The starting design is a 77-residue minibinder that sits against a galectin from Acalyptratae flies, pairing its own strands with the target's.

Target sequence: MSTTKFIAILPQPTQSGDKIQIRGQISNNAKEFSINFANEVNEDPQSIAYHFKWDIANEMLIEDYMEDNEWINSKETPFDAFDGRFKNEAINNSISNRFIDNNTIVDTTDTFSHSYSLLGQEFALEFAFLDDGIYVYLAREDGRNLITHFQPVSDFQLIESVQVWGDVEKITLLSFSYK

Starting design: DADDKGKQLILVLKDLENKKAVAFAPDENGNYTLDLEKDPDDIPSGVQVTKKLRRKFEAMLRAVGLSPEEFFARVES

This is the structural model for those sequences.
């Protein structure tokens, strides 16, 4: 397990419509880092509602949850699946490009060429909590790209802390939006 | 939103590299946006903390070597 770097205690229970943004810088030669929505405030929690792991060394996104100190149902997504998903969306949906430009994503070229293969220095992640699960975006000032959608088995109102583990040098921004 | 916690809410972060804990009050809309590249010693004053939140914070504060009593005296002063 990676070293715990940051713990933030949530000020209130998470409700549908809430968003949490985390921006930071990863360490030089980083191998992995993770964002953990734990049902406890202590280090080494035994209950984690959502584990989001960016495994840089293996080029893999790993998502899971933990009950009674056991990882329950790992979901693994290779980084090159993200490149294909974004490229297909941009190529196959000319009308969707207009909606993306209007609502969320402004520059998908930078996202494809730089974000996934060279995530190494900075990350900016947004976790949107909705009735049908957690939507995770790679956030930018001029847009955002959907990375994944995870359906947690536990009630996200039980989350007590957001913990950052692994090869993270510092956290630069933390935002809690309650809407 | 917790109805019995209708007082000001705070967020406490633990920075394990620097052995620090910091707290923030919400903005007027009840949201928190924290620029952590600023001086991490900026702790808002005059923020009331519920007993439930105090209990949650105490273990983290002791883990970084801070007195809960001194920390909350600064926050609520």
């Amino acid at each position: 397990m990676s070293t715990t770097k940051f713990i933030a205690i949530l000020p209130q229970p998470t409700q549908s419509g809430d968003k949490i943004q985390i921006r930071g810088q990863i360490s030089n030669n980083a191998k992995e880092f993770s964002i953990n929505f734990a049902n406890e405030v202590n280090e080494d929690p035994q209950s984690i509602a959502y584990h989001f792991k960016w495994d840089i060394a293996n080029e893999m996104l790993i998502e899971d949850y933990m009950e009674d100190n056991e990882w329950i149902n790992s979901k693994e997504t290779p980084f090159d699946a993200f490149d294909g998903r974004f490229k297909n969306e941009a190529i196959n949906n000319s009308i969707s490009n207009r909606f993306i430009d209007n609502n969320t994503i402004v520059d998908t070229t930078d996202t494809f060429s730089h974000s996934y293969s060279l995530l190494g220095q900075e990350f900016a992640l947004e976790f949107a909590f909705l009735d049908d699960g957690i939507y995770v975006y790679l956030a930018r000032e001029d847009g955002r790209n959907l990375i994944t959608h995870f359906q947690p088995v536990s009630d996200f109102q039980l989350i007590e802390s957001v913990q950052v583990w692994g090869d993270v040098e510092k956290i630069t921004l933390l935002s809690f939006s309650y809407k | 939103d917790a109805d019995d916690k209708g007082k000001q809410l705070i967020l406490v972060l633990k920075d394990l590299e620097n052995k620090k804990a910091v707290a923030f009050a919400p903005d007027e809309n009840g949201n928190y946006t924290l620029d952590l590249e600023k001086d991490p010693d900026d702790i808002p004053s005059g923020v009331q903390v519920t007993k439930k939140l105090r209990r949650k914070f105490e273990a983290m504060l002791r883990a970084v070597g801070l007195s809960p009593e001194e920390f909350f005296a600064r926050v609520e002063s």

The binder's first strand and the following loop form backbone hydrogen bonds with target Lys5, Ile7 and Ile9. Its third strand and the next loop do likewise with target Thr172, Leu174 and Phe176, while its helix covers target Ile7 and Ile9. All structures and binding outcomes here are computed, and none has been checked by experiment.

## Variant 1: L16Q

What happens when a binder loop leucine becomes glutamine?

Prediction: L16Q leaves predicted affinity about the same, so Leu16 stays. Leucine contacts target Thr4, Lys5 and Glu43. Glutamine gives up Thr4 and the backbone bond to Lys5 but hydrogen-bonds to Glu43, which may compensate.

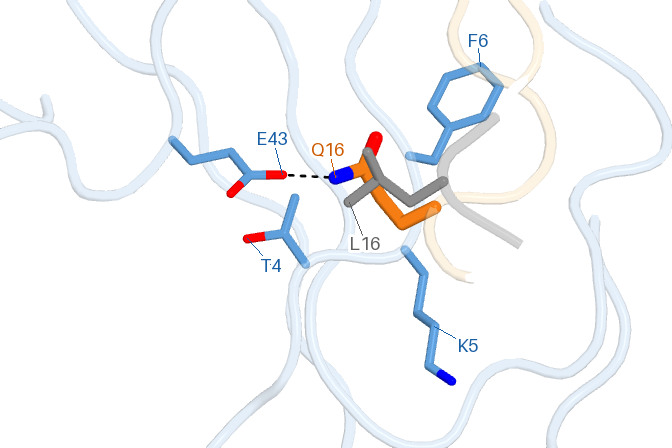
L16Q beside target Thr4, Lys5, Phe6 and Glu43, with the old side chain gray, the new one orange and target residues blue. These views use one predicted model apiece and draw its polar contacts as dashes; some don't hold up in repeat predictions, and the text doesn't count them.

## Variant 2: L9N and K14F

How does a loop asparagine fare alongside a first-strand phenylalanine?

Prediction: L9N with K14F brings a large predicted gain and becomes the working design. Binder Leu9 only grazes target Pro11, whereas Asn9 rests against it and hydrogen-bonds to its backbone. Binder Phe14 gives up lysine's salt bridge to target Glu43 but spans Ile7 and Ile9. Covering these nonpolar side chains plausibly helps, though the swaps' contributions cannot be separated.

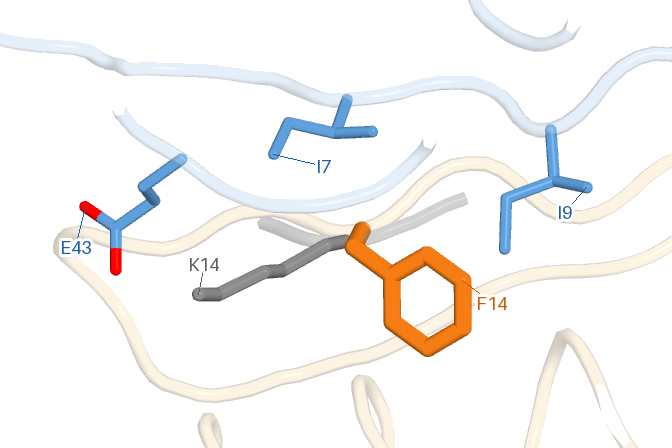
K14F with target Ile7, Ile9 and Glu43.

## Variant 3: F14M

What does methionine do at the same strand position?

Prediction: F14M is predicted to impair binding, and Phe14 stays. Methionine keeps the backbone bond to target Ile7 but loses the side-chain contacts with Ile7 and Ile9. A broad, rigid ring seems to cover this patch better than a flexible chain.

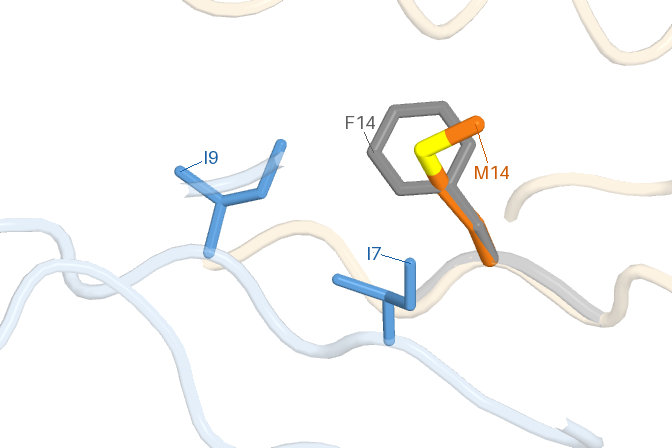
F14M with target Ile7 and Ile9.

## Variant 4: G30I and L36Q

What follows from putting isoleucine and glutamine into the binder's loops?

Prediction: With G30I and L36Q, predicted affinity decreases, and neither is kept. Binder position 30 stays at the fringe. Binder Gln36 retains leucine's contacts with target Ile171 and Thr172 and adds a hydrogen bond, but binder Asn31 and Tyr32 each lose one. Losing either glycine's flexibility or leucine's nonpolar surface could be responsible.

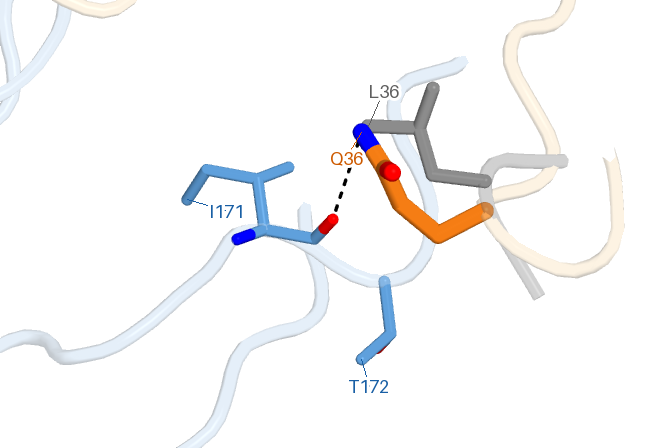
L36Q beside target Ile171 and Thr172.

## Variant 5: L11Y and L13F

How do aromatic rings compare with the first strand's leucines?

Prediction: L11Y with L13F gives a predicted loss, so both leucines remain. Binder Tyr11 reaches target Leu10, Pro11 and Tyr178 but leaves Leu174, and binder Phe13 loses target Ala8 and Leu174. The rings may fit less well between the target's strands.

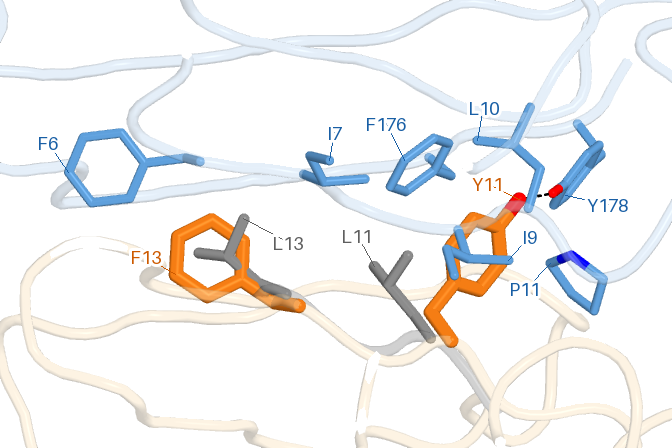
L11Y and L13F among target Phe6, Leu10, Pro11, Phe176 and Tyr178.

## Variant 6: D15P and Y32K

What comes of a first-strand proline and a third-strand lysine?

Prediction: D15P with Y32K is predicted to impair binding greatly and is set aside. Binder Pro15 touches target Phe6, as aspartate does. Binder Lys32 still meets target Pro11 but loses tyrosine's side-chain contacts with Phe176 and Tyr178. The missing ring is a plausible cause, though proline may also strain its strand.

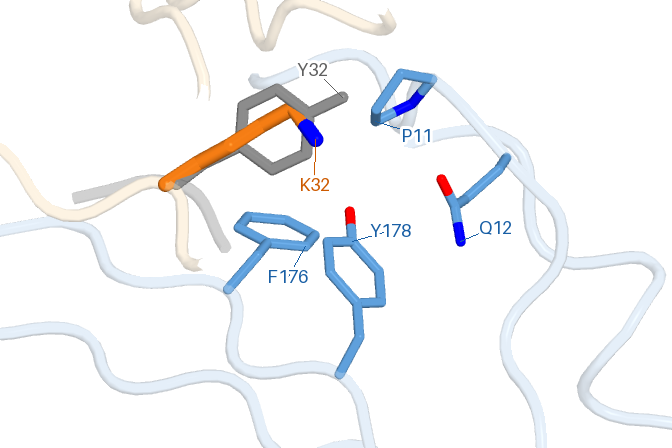
Y32K with target Pro11, Gln12, Phe176 and Tyr178.

## Variant 7: L11M and L16Y

What if these binder leucines become methionine and tyrosine?

Prediction: Predicted affinity decreases sharply with L11M and L16Y, and both are dropped. Binder Met11 trades target Leu174 for Pro11, while binder Tyr16 loses target Phe6. Binder Tyr32 also loses its side-chain contact with target Phe176. Nonpolar packing appears to loosen, but neither swap can be singled out.

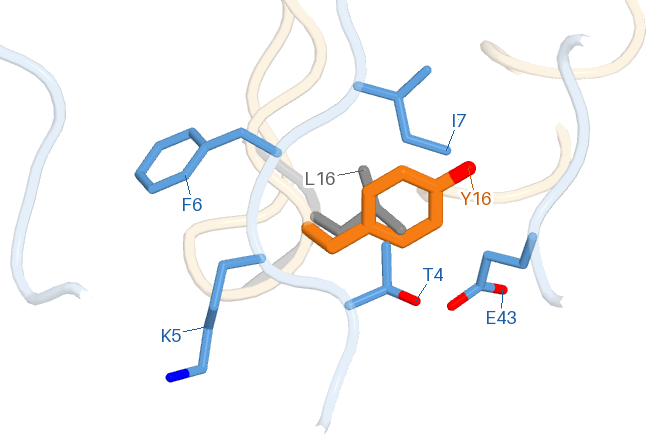
L16Y near target Thr4, Lys5, Phe6, Ile7 and Glu43.

## Variant 8: L53Q

What is the effect of making this helix position polar?

Prediction: L53Q makes little difference to predicted affinity and is not adopted. Binder Leu53 leans on target Pro11, while glutamine only brushes Leu10 and Pro11, suggesting that this contact contributes little.

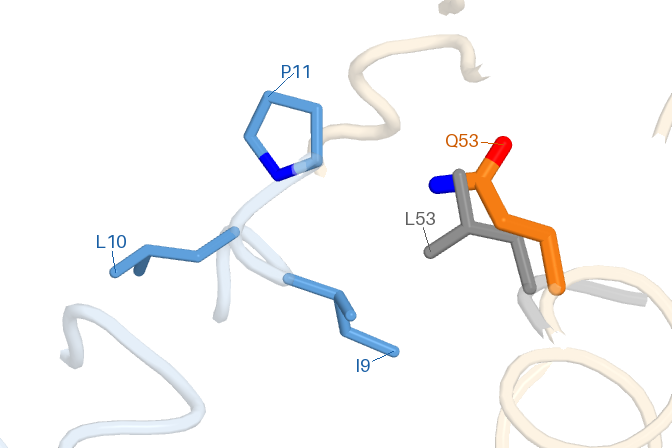
L53Q near target Ile9, Leu10 and Pro11.

## Variant 9: F24A

What happens when the binder's second strand loses a ring?

Prediction: F24A is predicted to improve binding and joins the working design. Neither residue has a lasting contact with the target, so direct contacts do not explain this. The binder may settle differently, since its Leu11, Leu34 and Asp35 now meet target Pro11, Leu174 and Leu173, respectively.

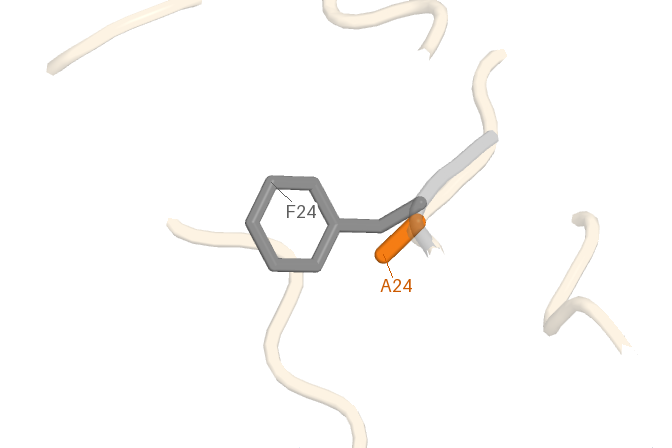
F24A, with no target residue close enough to be drawn.

## Variant 10: T33L

How does leucine compare with threonine in the third strand?

Prediction: Predicted affinity holds steady with T33L, and Thr33 stays. A hydrogen bond to target Ser175 gives way to contact with target Leu173, which binder Asp35 stops touching. These changes may cancel out.

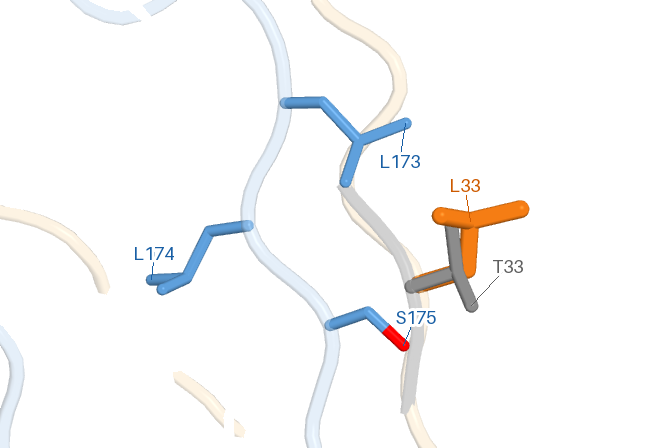
T33L beside target Leu173, Leu174 and Ser175.

## Variant 11: E17F

What if a binder loop glutamate becomes aromatic?

Prediction: E17F yields no clear predicted gain or loss and is left out. Glutamate lies against target Lys5, which phenylalanine scarcely reaches, so that contact seems dispensable.

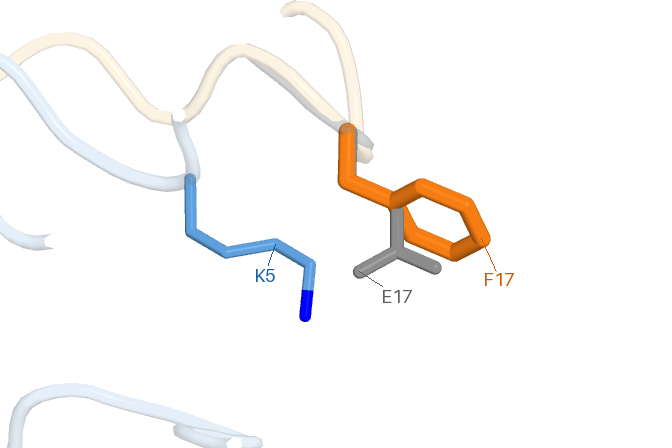
E17F with target Lys5.

## Variant 12: F57I

How does a smaller, branched side chain fare in the helix?

Prediction: With F57I, predicted affinity increases, and the swap is carried forward. Binder Phe57 presses against target Ile9, whereas Ile57 only skims it. Binder Leu53 and Lys56 also lose contact with target Pro11 and Ile9, respectively. The contacts do not explain the gain, though relief of crowding is possible.

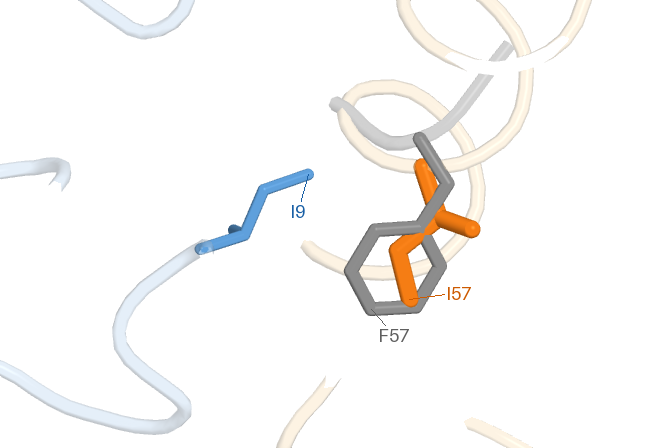
F57I beside target Ile9.

## Variant 13: K56M

What follows when a helix lysine becomes uncharged methionine?

Prediction: K56M leaves predicted affinity essentially unchanged, so Lys56 remains. Its salt bridge to target Glu160 is replaced by methionine's contacts with Ile9 and Glu160, apparently an even exchange.

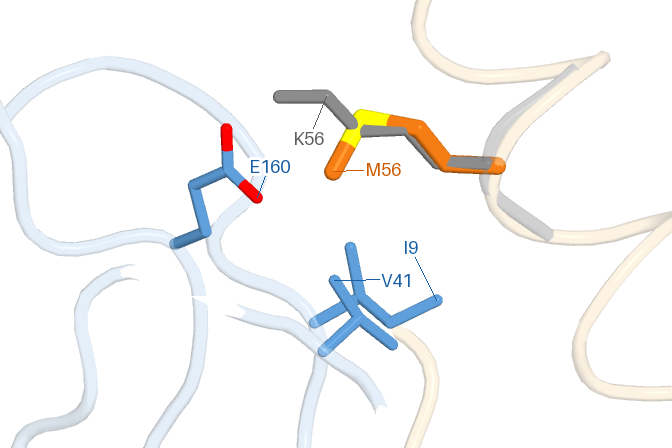
K56M with target Ile9, Val41 and Glu160.

## Variant 14: V12Y

What does tyrosine do in place of the first strand's valine?

Prediction: V12Y produces a predicted loss and is discarded. Tyrosine keeps valine's backbone bond to target Ile9 and adds side-chain contact there. However, binder Asn9 loses target Pro11, and binder Phe14 no longer rests on target Ile7. The added bulk may displace useful neighbors.

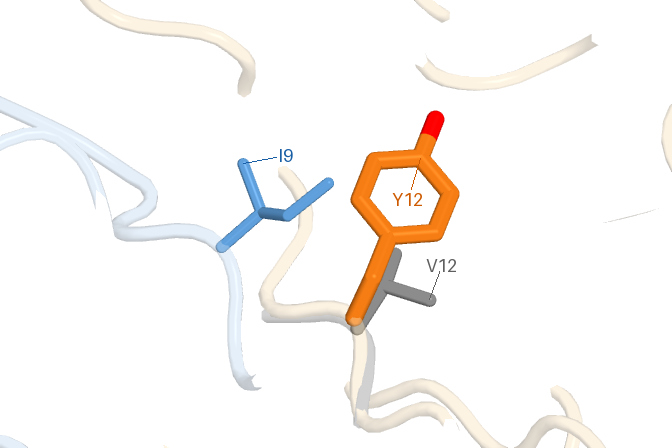
V12Y beside target Ile9.

## Variant 15: L16Y and I57R

How does a loop tyrosine combine with a helix arginine?

Prediction: L16Y with I57R causes a large predicted loss, leaving the working design as it is. Binder Tyr16 again loses target Phe6, and the ring of binder Phe14 leaves target Ile7. Binder Arg57 brings a charged side chain against nonpolar target Ile9. Tyr16 is suspect after variant 7, but it is never tested alone.

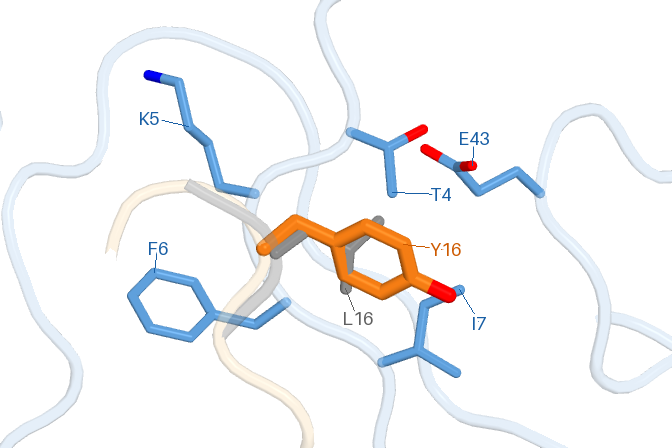
L16Y among target Thr4, Lys5, Phe6, Ile7 and Glu43.

## Variant 16: L11I

What happens when this strand leucine becomes its isomer?

Prediction: L11I has little effect on predicted affinity, and Leu11 is retained. Isoleucine keeps target Pro11 and Leu174 but loses Phe176. New contacts elsewhere, such as binder Met60 with target Ile9, may offset this.

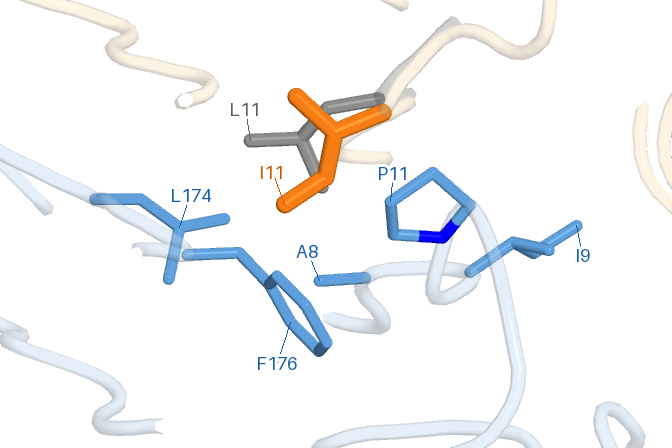
L11I with target Ala8, Ile9, Pro11, Leu174 and Phe176.

## The final design

The best design is variant 12, which carries L9N, K14F, F24A and F57I and shows a large predicted gain over the start.

Final sequence: DADDKGKQNILVLFDLENKKAVAAAPDENGNYTLDLEKDPDDIPSGVQVTKKLRRKIEAMLRAVGLSPEEFFARVES

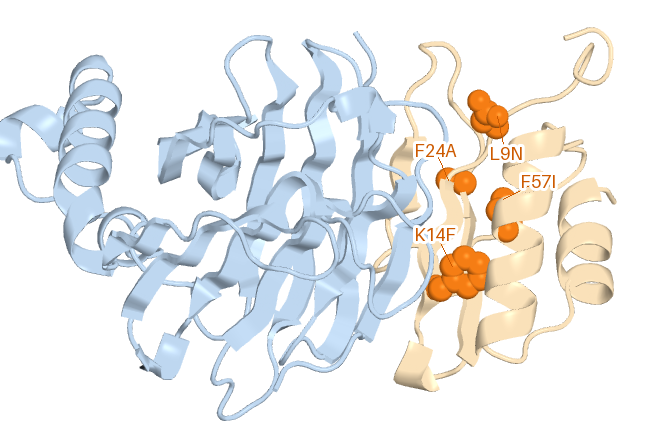
The final complex, with the target pale blue, the binder pale orange and side chains that differ from the start as orange spheres.

## What this target wants

The predictions favor a binder that pairs its backbone with target Lys5 to Ile9 and Thr172 to Phe176, then covers the nearby nonpolar side chains. On the binder, they favor phenylalanine at 14 over target Ile7 and Ile9, and accept leucine or isoleucine at 11. Paired swaps suggest, less firmly, keeping binder Asn9 beside target Pro11, binder Tyr32 against target Phe176 and Tyr178, and leucines at binder positions 13 and 36.

Larger side chains are not always preferred: alanine at binder position 24 and isoleucine at 57 both give predicted gains over phenylalanine. Binder positions 17, 33, 53 and 56 tolerate the swaps tried, and 16 accepts leucine or glutamine.

The predictions disfavor tyrosine at binder position 12 and methionine at 14. With the caution that these come from paired swaps, they also argue against rings at 11 and 13, proline at 15, tyrosine at 16, isoleucine at 30, and positive charges at 32 and 57.